Designing a Minibinder for a Bacterial HD Domain-Containing Protein

How do you grip a surface where greasy and charged side chains sit side by side? That is the problem posed by this largely helical site on a bacterial HD domain-containing protein. Covering its leucines and isoleucines sheds water, but nearby polar groups need either water or a new partner.

Our target: MSSMVDEIRDELLSLIPELAEIKDEALRDGVVDCFTIALDEGGYKPEDMDRMPFTLQIENCPVSLLEHIKGVLATSLAIARTMETVYGPRVSIDRDALIAGALLHDVGKLIEYAEEEGEFIASDTGMLVRHNIIGAQIAREAGLPIEVSHIIAYHSIDVEITRRTIEAYIVHISDFINSEVFK

Our 92-residue starting binder: GRRSLTLRLGFDEDNRSYLRGFEIELDNMDEDDEFVRELRERLRDAENRDFNLRDLIEIILEAVPGEQRAAISGFELEGENSMALEIQLEER

This is the structural model for those sequences.
């Protein structure tokens, strides 16, 4: 039991070395737990994230879910660095929360999407509820700070406009540019 | 308008996975609606128990009349121990 969890954890850390950039150990472990929960619920292995399309909106999608979350994180960190450089102490960005939110923003797609007959389609759950809500709830159930659940819940343009934290805005904009350029 | 409701879920102060209560606010639906009655009854059975996303999805899907479908069209985190969901119904 624990050795299988350790194997999934090791595989996730290998696939997503960016997890090590989260300084708070409890938060880092919580992010791994979120991926583990979503993978188990969706019936996927960690390696499947690199063959899943990041979106069903693009036929023959050229970017995997894994590539997309890494791109969103890299973009988010670049934006955060730029804002802190330009505005100094007038902006304050929680780096750990930003990394966690960026990595987890699409985690709900592991439940929203199902693979049937070699094709990825919306699952029964995905027909009811979208990935941002699924992912925010997974993070909440895994005990992550509400700030991380907020980033996940409000990163998508598909939900009603709400007041975003700076971290949620950064992830939203990063997600938008890393999606729209492939459409 | 469209038939929808807002479902608010309240969780235990110390256990965010333990359902303490709920409220349903209707929009273009009435208390006699089959979905409203089924949803309310199933949520009452779920109160004061562990309650996760799977439980919520099952309750909603089981309450929806067979000729209709539901979609969660809105979501709001209301602090650490409450959330609100907007649920819309439409004909299949």
């Amino acid at each position: 039991m624990s050795s299988m969890v350790d194997e999934i954890r090791d595989e996730l850390l290998s696939l997503i070395p960016e997890l090590a950039e989260i300084k708070d150990e409890a938060l880092r472990d919580g992010v791994v737990d979120c991926f583990t929960i979503a993978l188990d619920e969706g019936g996927y292995k960690p390696e499947d994230m690199d063959r899943m399309p990041f979106t069903l909106q693009i036929e023959n999608c050229p970017v995997s879910l894994l590539e997309h979350i890494k791109g969103v994180l890299a973009t988010s960190l670049a934006i955060a660095r730029t804002m802190e450089t330009v505005y100094g102490p007038r902006v304050s960005i929680d780096r750990d929360a930003l990394i966690a939110g960026a990595l987890l923003h699409d985690v709900g797609k592991l439940i929203e999407y199902a693979e049937e007959e070699g094709e990825f389609i919306a699952s029964d759950t995905g027909m009811l509820v979208r990935h941002n809500i699924i992912g925010a709830q997974i993070a909440r159930e895994a005990g992550l700070p509400i700030e991380v659940s907020h980033i996940i819940a409000y990163h998508s343009i598909d939900v009603e406009i709400t007041r975003r934290t700076i971290e949620a805005y950064i992830v939203h904009i990063s997600d938008f540019i890393n999606s729209e350029v492939f459409k | 308008g469209r038939r929808s409701l807002t479902l608010r879920l309240g969780f235990d102060e110390d256990n965010r996975s333990y359902l303490r209560g709920f409220e349903i606010e209707l929009d273009n639906m009435d208390e006699d609606d089959e979905f409203v009655r089924e949803l309310r009854e199933r949520l009452r059975d779920a109160e004061n128990r562990d309650f996760n996303l799977r439980d919520l999805i099952e309750i909603i899907l089981e309450a929806v009349p067979g000729e209709q479908r539901a979609a969660i069209s809105g979501f709001e985190l209301e602090g650490e121990n409450s959330m609100a969901l907007e649920i819309q119904l439409e004909e299949r």

All structures and effects here come from computation, with none measured by experiment. Each mutant is built on the baseline, the best design so far. Changes always belong to the binder.

1. We begin with R54->Y + I72->P. In the binder's second helix, R54 forms a salt bridge with target E41. On its fourth strand, I72 touches target L128, V129 and I133 and makes a backbone hydrogen bond with L128. With both changes in place, predicted binding falls sharply. Y54 rests on target I111 and T125 without the salt bridge. P72, lacking an amide hydrogen, keeps only nonpolar contact with L128. Either lost polar link could be responsible.

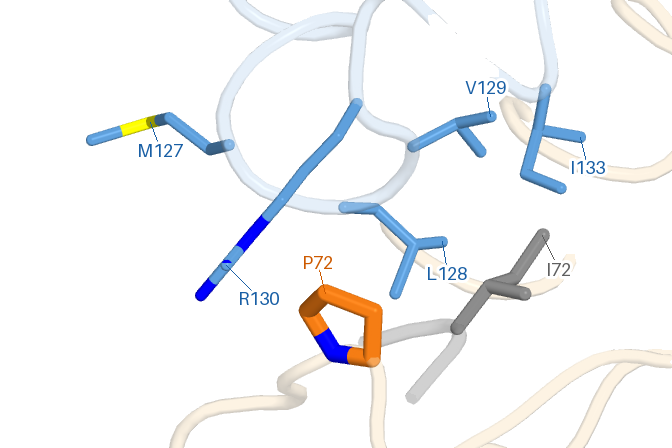
I72->P near target L128, V129 and I133, with the old side chain gray, the new one orange and target residues blue. Only one of the repeated predictions is pictured each time, with dashes for its possible hydrogen bonds; the text goes by what most predictions agree on, which may be fewer bonds.

2. Next comes L53->F, in the second helix. Leucine lies against target I134 and Q137, with its backbone hydrogen-bonded to E141. Predicted affinity is higher, and this becomes the baseline. The ring keeps those contacts and adds target V129 and I133, while binder I57 also reaches V129. The larger side chain probably covers this hydrophobic patch more completely.

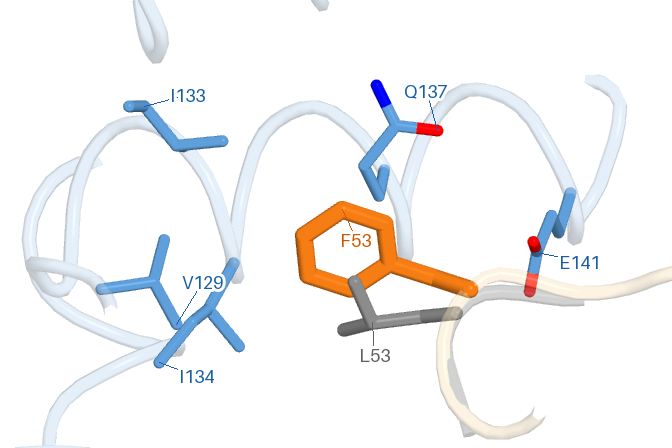
L53->F beside target V129, I133, I134, Q137 and E141.

3. Now take I60->W + L77->T. Helical I60 touches target L128. On the fourth strand, L77 meets target I146, S149 and H150, and its backbone bonds to Y154. Relative to the baseline, modelled binding deteriorates badly. No reliable pose emerges, so we cannot read new contacts. Tryptophan may be too bulky, or threonine too short and polar.

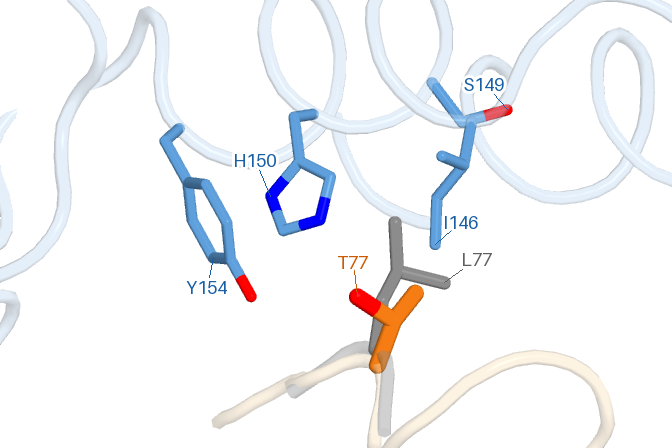
L77->T overlaid on the baseline pose, near target I146, S149, H150 and Y154.

4. Consider F53->R + F75->L. F53 covers the patch around target V129 and I134, while F75, on the fourth strand, contacts target I133, Q137 and A153. With this pair, predicted binding drops steeply, and the pose shifts. R53 gains a salt bridge to E41 but leaves V129 and I133, and L75 retains only I133. The charge pair apparently cannot repay the lost nonpolar coverage.

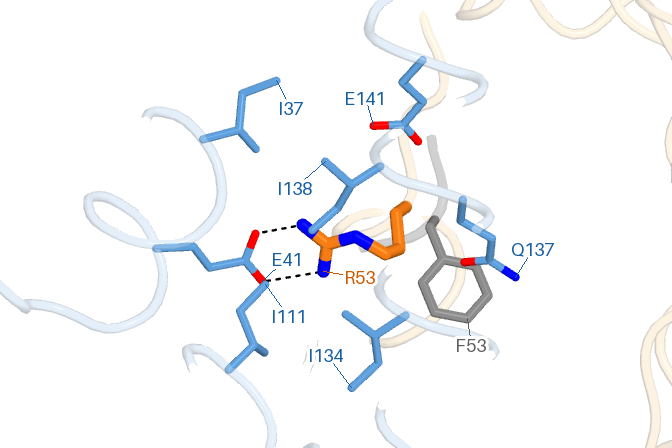
F53->R among target E41, I134, Q137 and E141.

5. Here is F53->S + G79->Y, replacing the same ring and a loop glycine that only grazes target I146. Computed affinity is far lower than the baseline's. S53 keeps Q137 and the backbone bond to E141 but loses target V129, I133 and I134. Y79 still just grazes I146. Uncovering the hydrophobic patch is the likelier cause, though the changes are not separated.

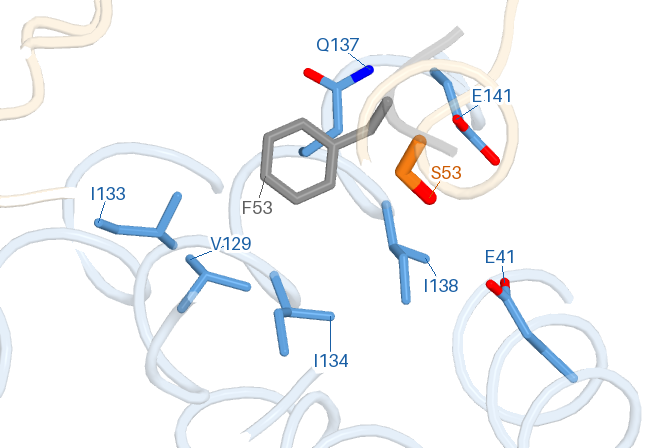
F53->S near target V129, I133, I134 and Q137.

6. We turn to I57->L + L61->R, both in the second helix. Each old residue touches target L128, and I57 also touches V129. Predicted binding improves, and both changes join F53 in the baseline. L57 keeps the same partners, while R61 lies against L128 and adds a hydrogen bond to target T125. Arginine's long stem suits a nonpolar edge, and leucine favors helices, but we cannot assign the credit.

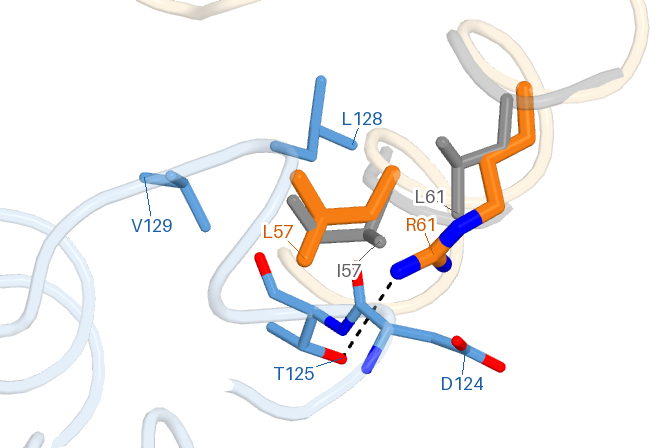
I57->L + L61->R beside target D124, T125, L128 and V129.

7. The next mutant is R61->Y + M83->A. R61 engages target T125 and L128, and M83, on the fifth strand, rests against target Q137 and R140. With these in place, expected binding falls a long way. The model finds no dependable arrangement for the complex. A rigid ring may fit poorly, or alanine may leave a gap.

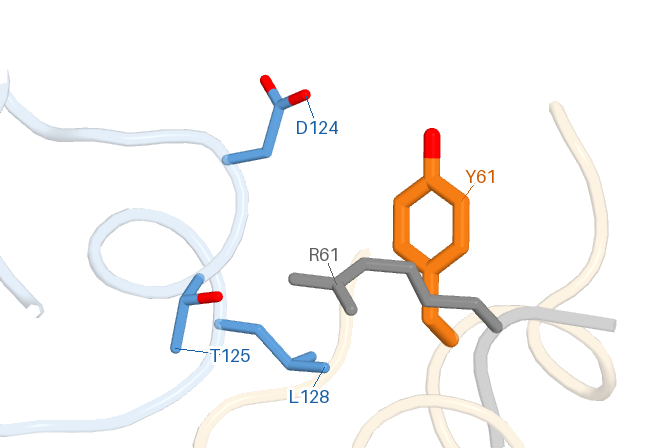
R61->Y with target D124, T125 and L128.

8. Now for A70->S + E80->G. On the fourth strand, A70 brushes target M127 and L128, while loop residue E80 brushes target R140 and I146. Predicted affinity is lower. Both replacements remain marginal, and binder R16 gains contact with target G143, so the contacts do not explain the decline. Glycine might loosen the loop.

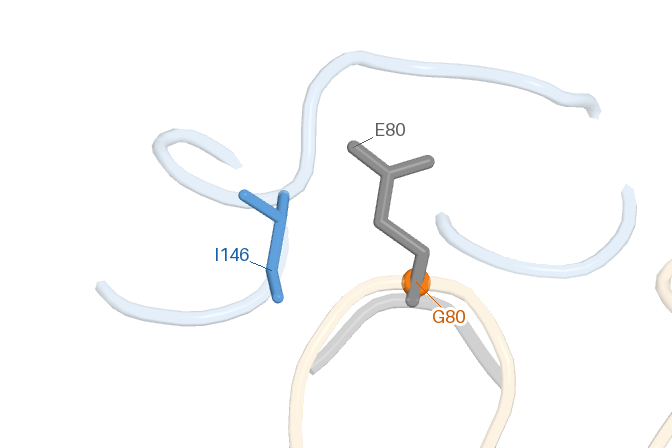
E80->G near target I146.

9. Take R61->M + V64->T. R61 bonds to target T125 and covers L128, whereas loop residue V64 has no lasting target contact. Modelled binding persists essentially unchanged, and we keep the baseline. M61 loses the hydrogen bond and only skims L128, and T64 stays uninvolved. That bond therefore looks dispensable, which cautions against crediting it for mutant 6.

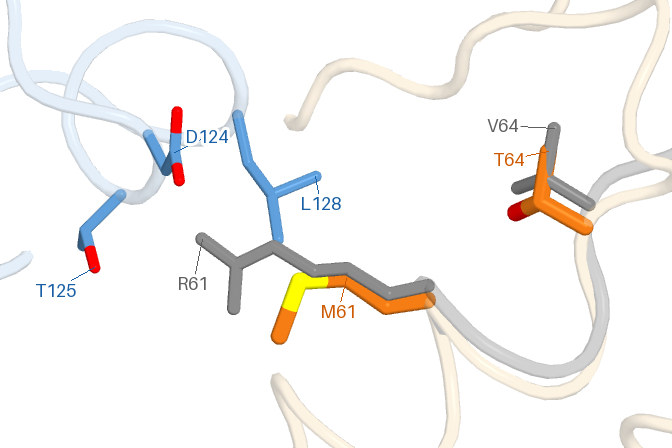
R61->M + V64->T with target D124, T125 and L128.

10. F75->Y adds a hydroxyl to the ring lying against target I133, Q137 and A153. With tyrosine in place, predicted binding stays level, and the baseline stands. Y75 keeps those partners, adds target A136 and hydrogen-bonds to Q137. The new bond may merely repay the cost of taking water from the hydroxyl.

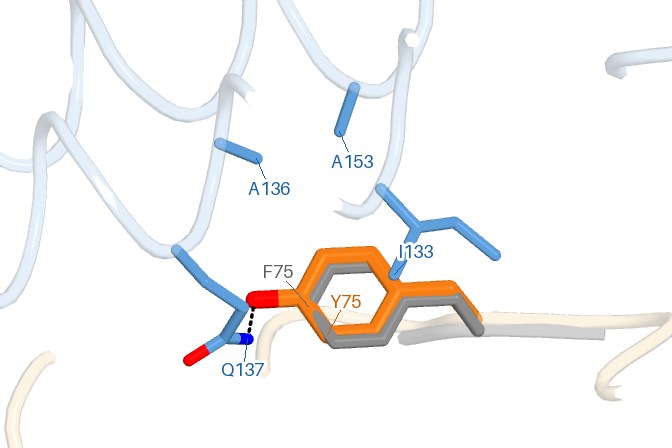
F75->Y among target I133, A136, Q137 and A153.

11. Next is F11->S + L77->F. On the first strand, F11 lies against target R140, while L77 meets target I146, S149 and H150. Computed affinity is lower. S11 trades that packing for a hydrogen bond to R140, and F77 keeps leucine's contacts and adds A136. Losing the ring against arginine may be costly, though crowding at position 77 is also possible.

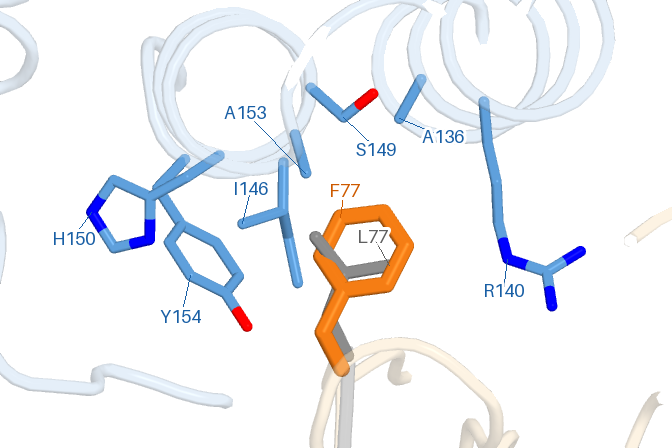
L77->F near target A136, I146, S149, H150 and Y154.

12. Consider L57->K + R61->A. Both old residues cover target L128, with L57 also reaching V129 and R61 reaching T125. Predicted binding deteriorates severely, and no trustworthy pose remains. Since methionine is tolerated at 61 with little contact, the stronger suspect is lysine's charge against a hydrophobic surface.

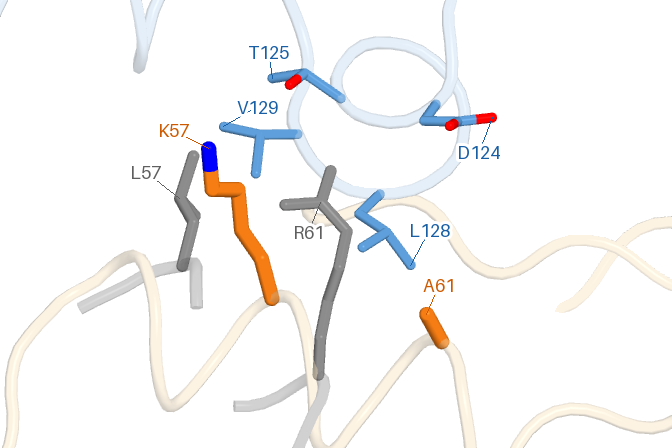
L57->K + R61->A with target D124, T125, L128 and V129.

13. Now we try R16->P + A71->R. Loop residue R16 touches target R140, bonds to it through its own backbone, and also bonds to the backbone of R140 and L144. A71, on the fourth strand, grazes target L128. With both changes, expected binding holds steady, and neither is kept. P16 loses the side-chain bonds but retains its backbone bond and lies against R140 and E141. R71 stays peripheral. The loop's backbone may matter more than its arginine.

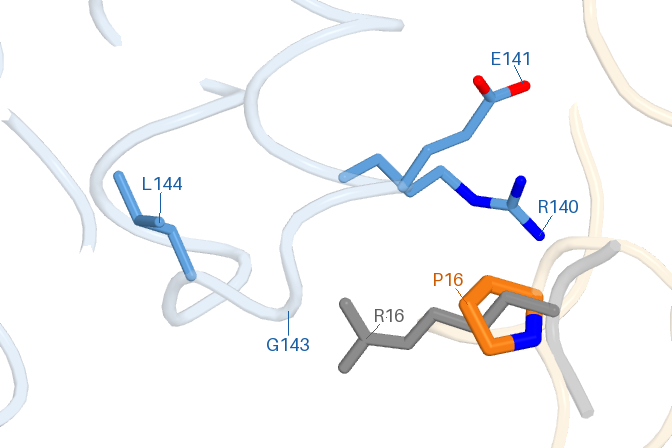
R16->P beside target R140, E141, G143 and L144.

14. F11->K replaces the ring resting on target R140. Predicted affinity is far lower. K11 scarcely reaches R140, and binder R16 loses its hydrogen bonds and packing with that residue too. An aromatic face suits arginine's flat, positive head, whereas lysine probably repels it and unsettles the neighboring loop.

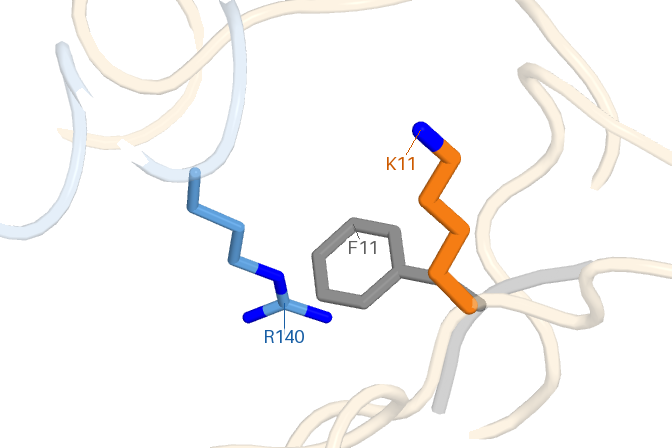
F11->K beside target R140.

15. D45->A alters a first-helix residue with no persistent target contact. Relative to the baseline, modelled binding is about unchanged, so we leave the change behind. Alanine makes no steady contact either, presumably because this position lies outside the interface.

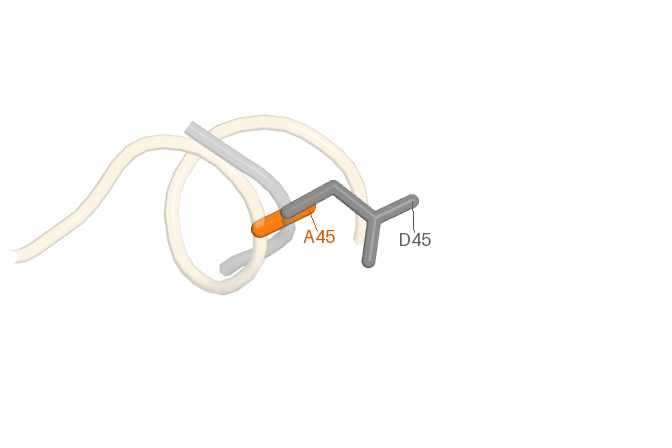
D45->A, with no target residue close enough to draw.

The best design overall is mutant 6, carrying L53->F + I57->L + L61->R. It is predicted to bind far better than the start, with a confidently modelled interface.

Its sequence: GRRSLTLRLGFDEDNRSYLRGFEIELDNMDEDDEFVRELRERLRDAENRDFNFRDLLEIIREAVPGEQRAAISGFELEGENSMALEIQLEER

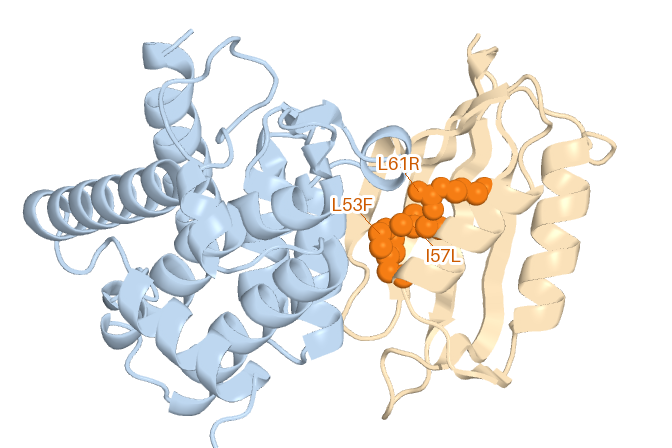
The final complex, with the target pale blue, the binder pale orange and side chains that differ from the start as orange spheres.

So what does this target want? The predictions favor hydrophobic coverage of its L128, V129, I133 and I134, supplied by phenylalanine at binder position 53 and aliphatic residues at 57, 60 and 72. They favor phenylalanine at 11 against target R140, and phenylalanine or tyrosine at 75. Binder L77 and M83 extend the contact, while position 61 accepts arginine or methionine. Binder R54's salt bridge and the backbone bonds from 16, 53, 72 and 77 seem worth preserving, though none is tested alone.

The clearest thing to avoid is lysine at 11. Paired changes also warn against small or charged residues at 53, charge at 57 and proline at 72. In these models, an extra polar bond offers little unless the nonpolar fit is preserved.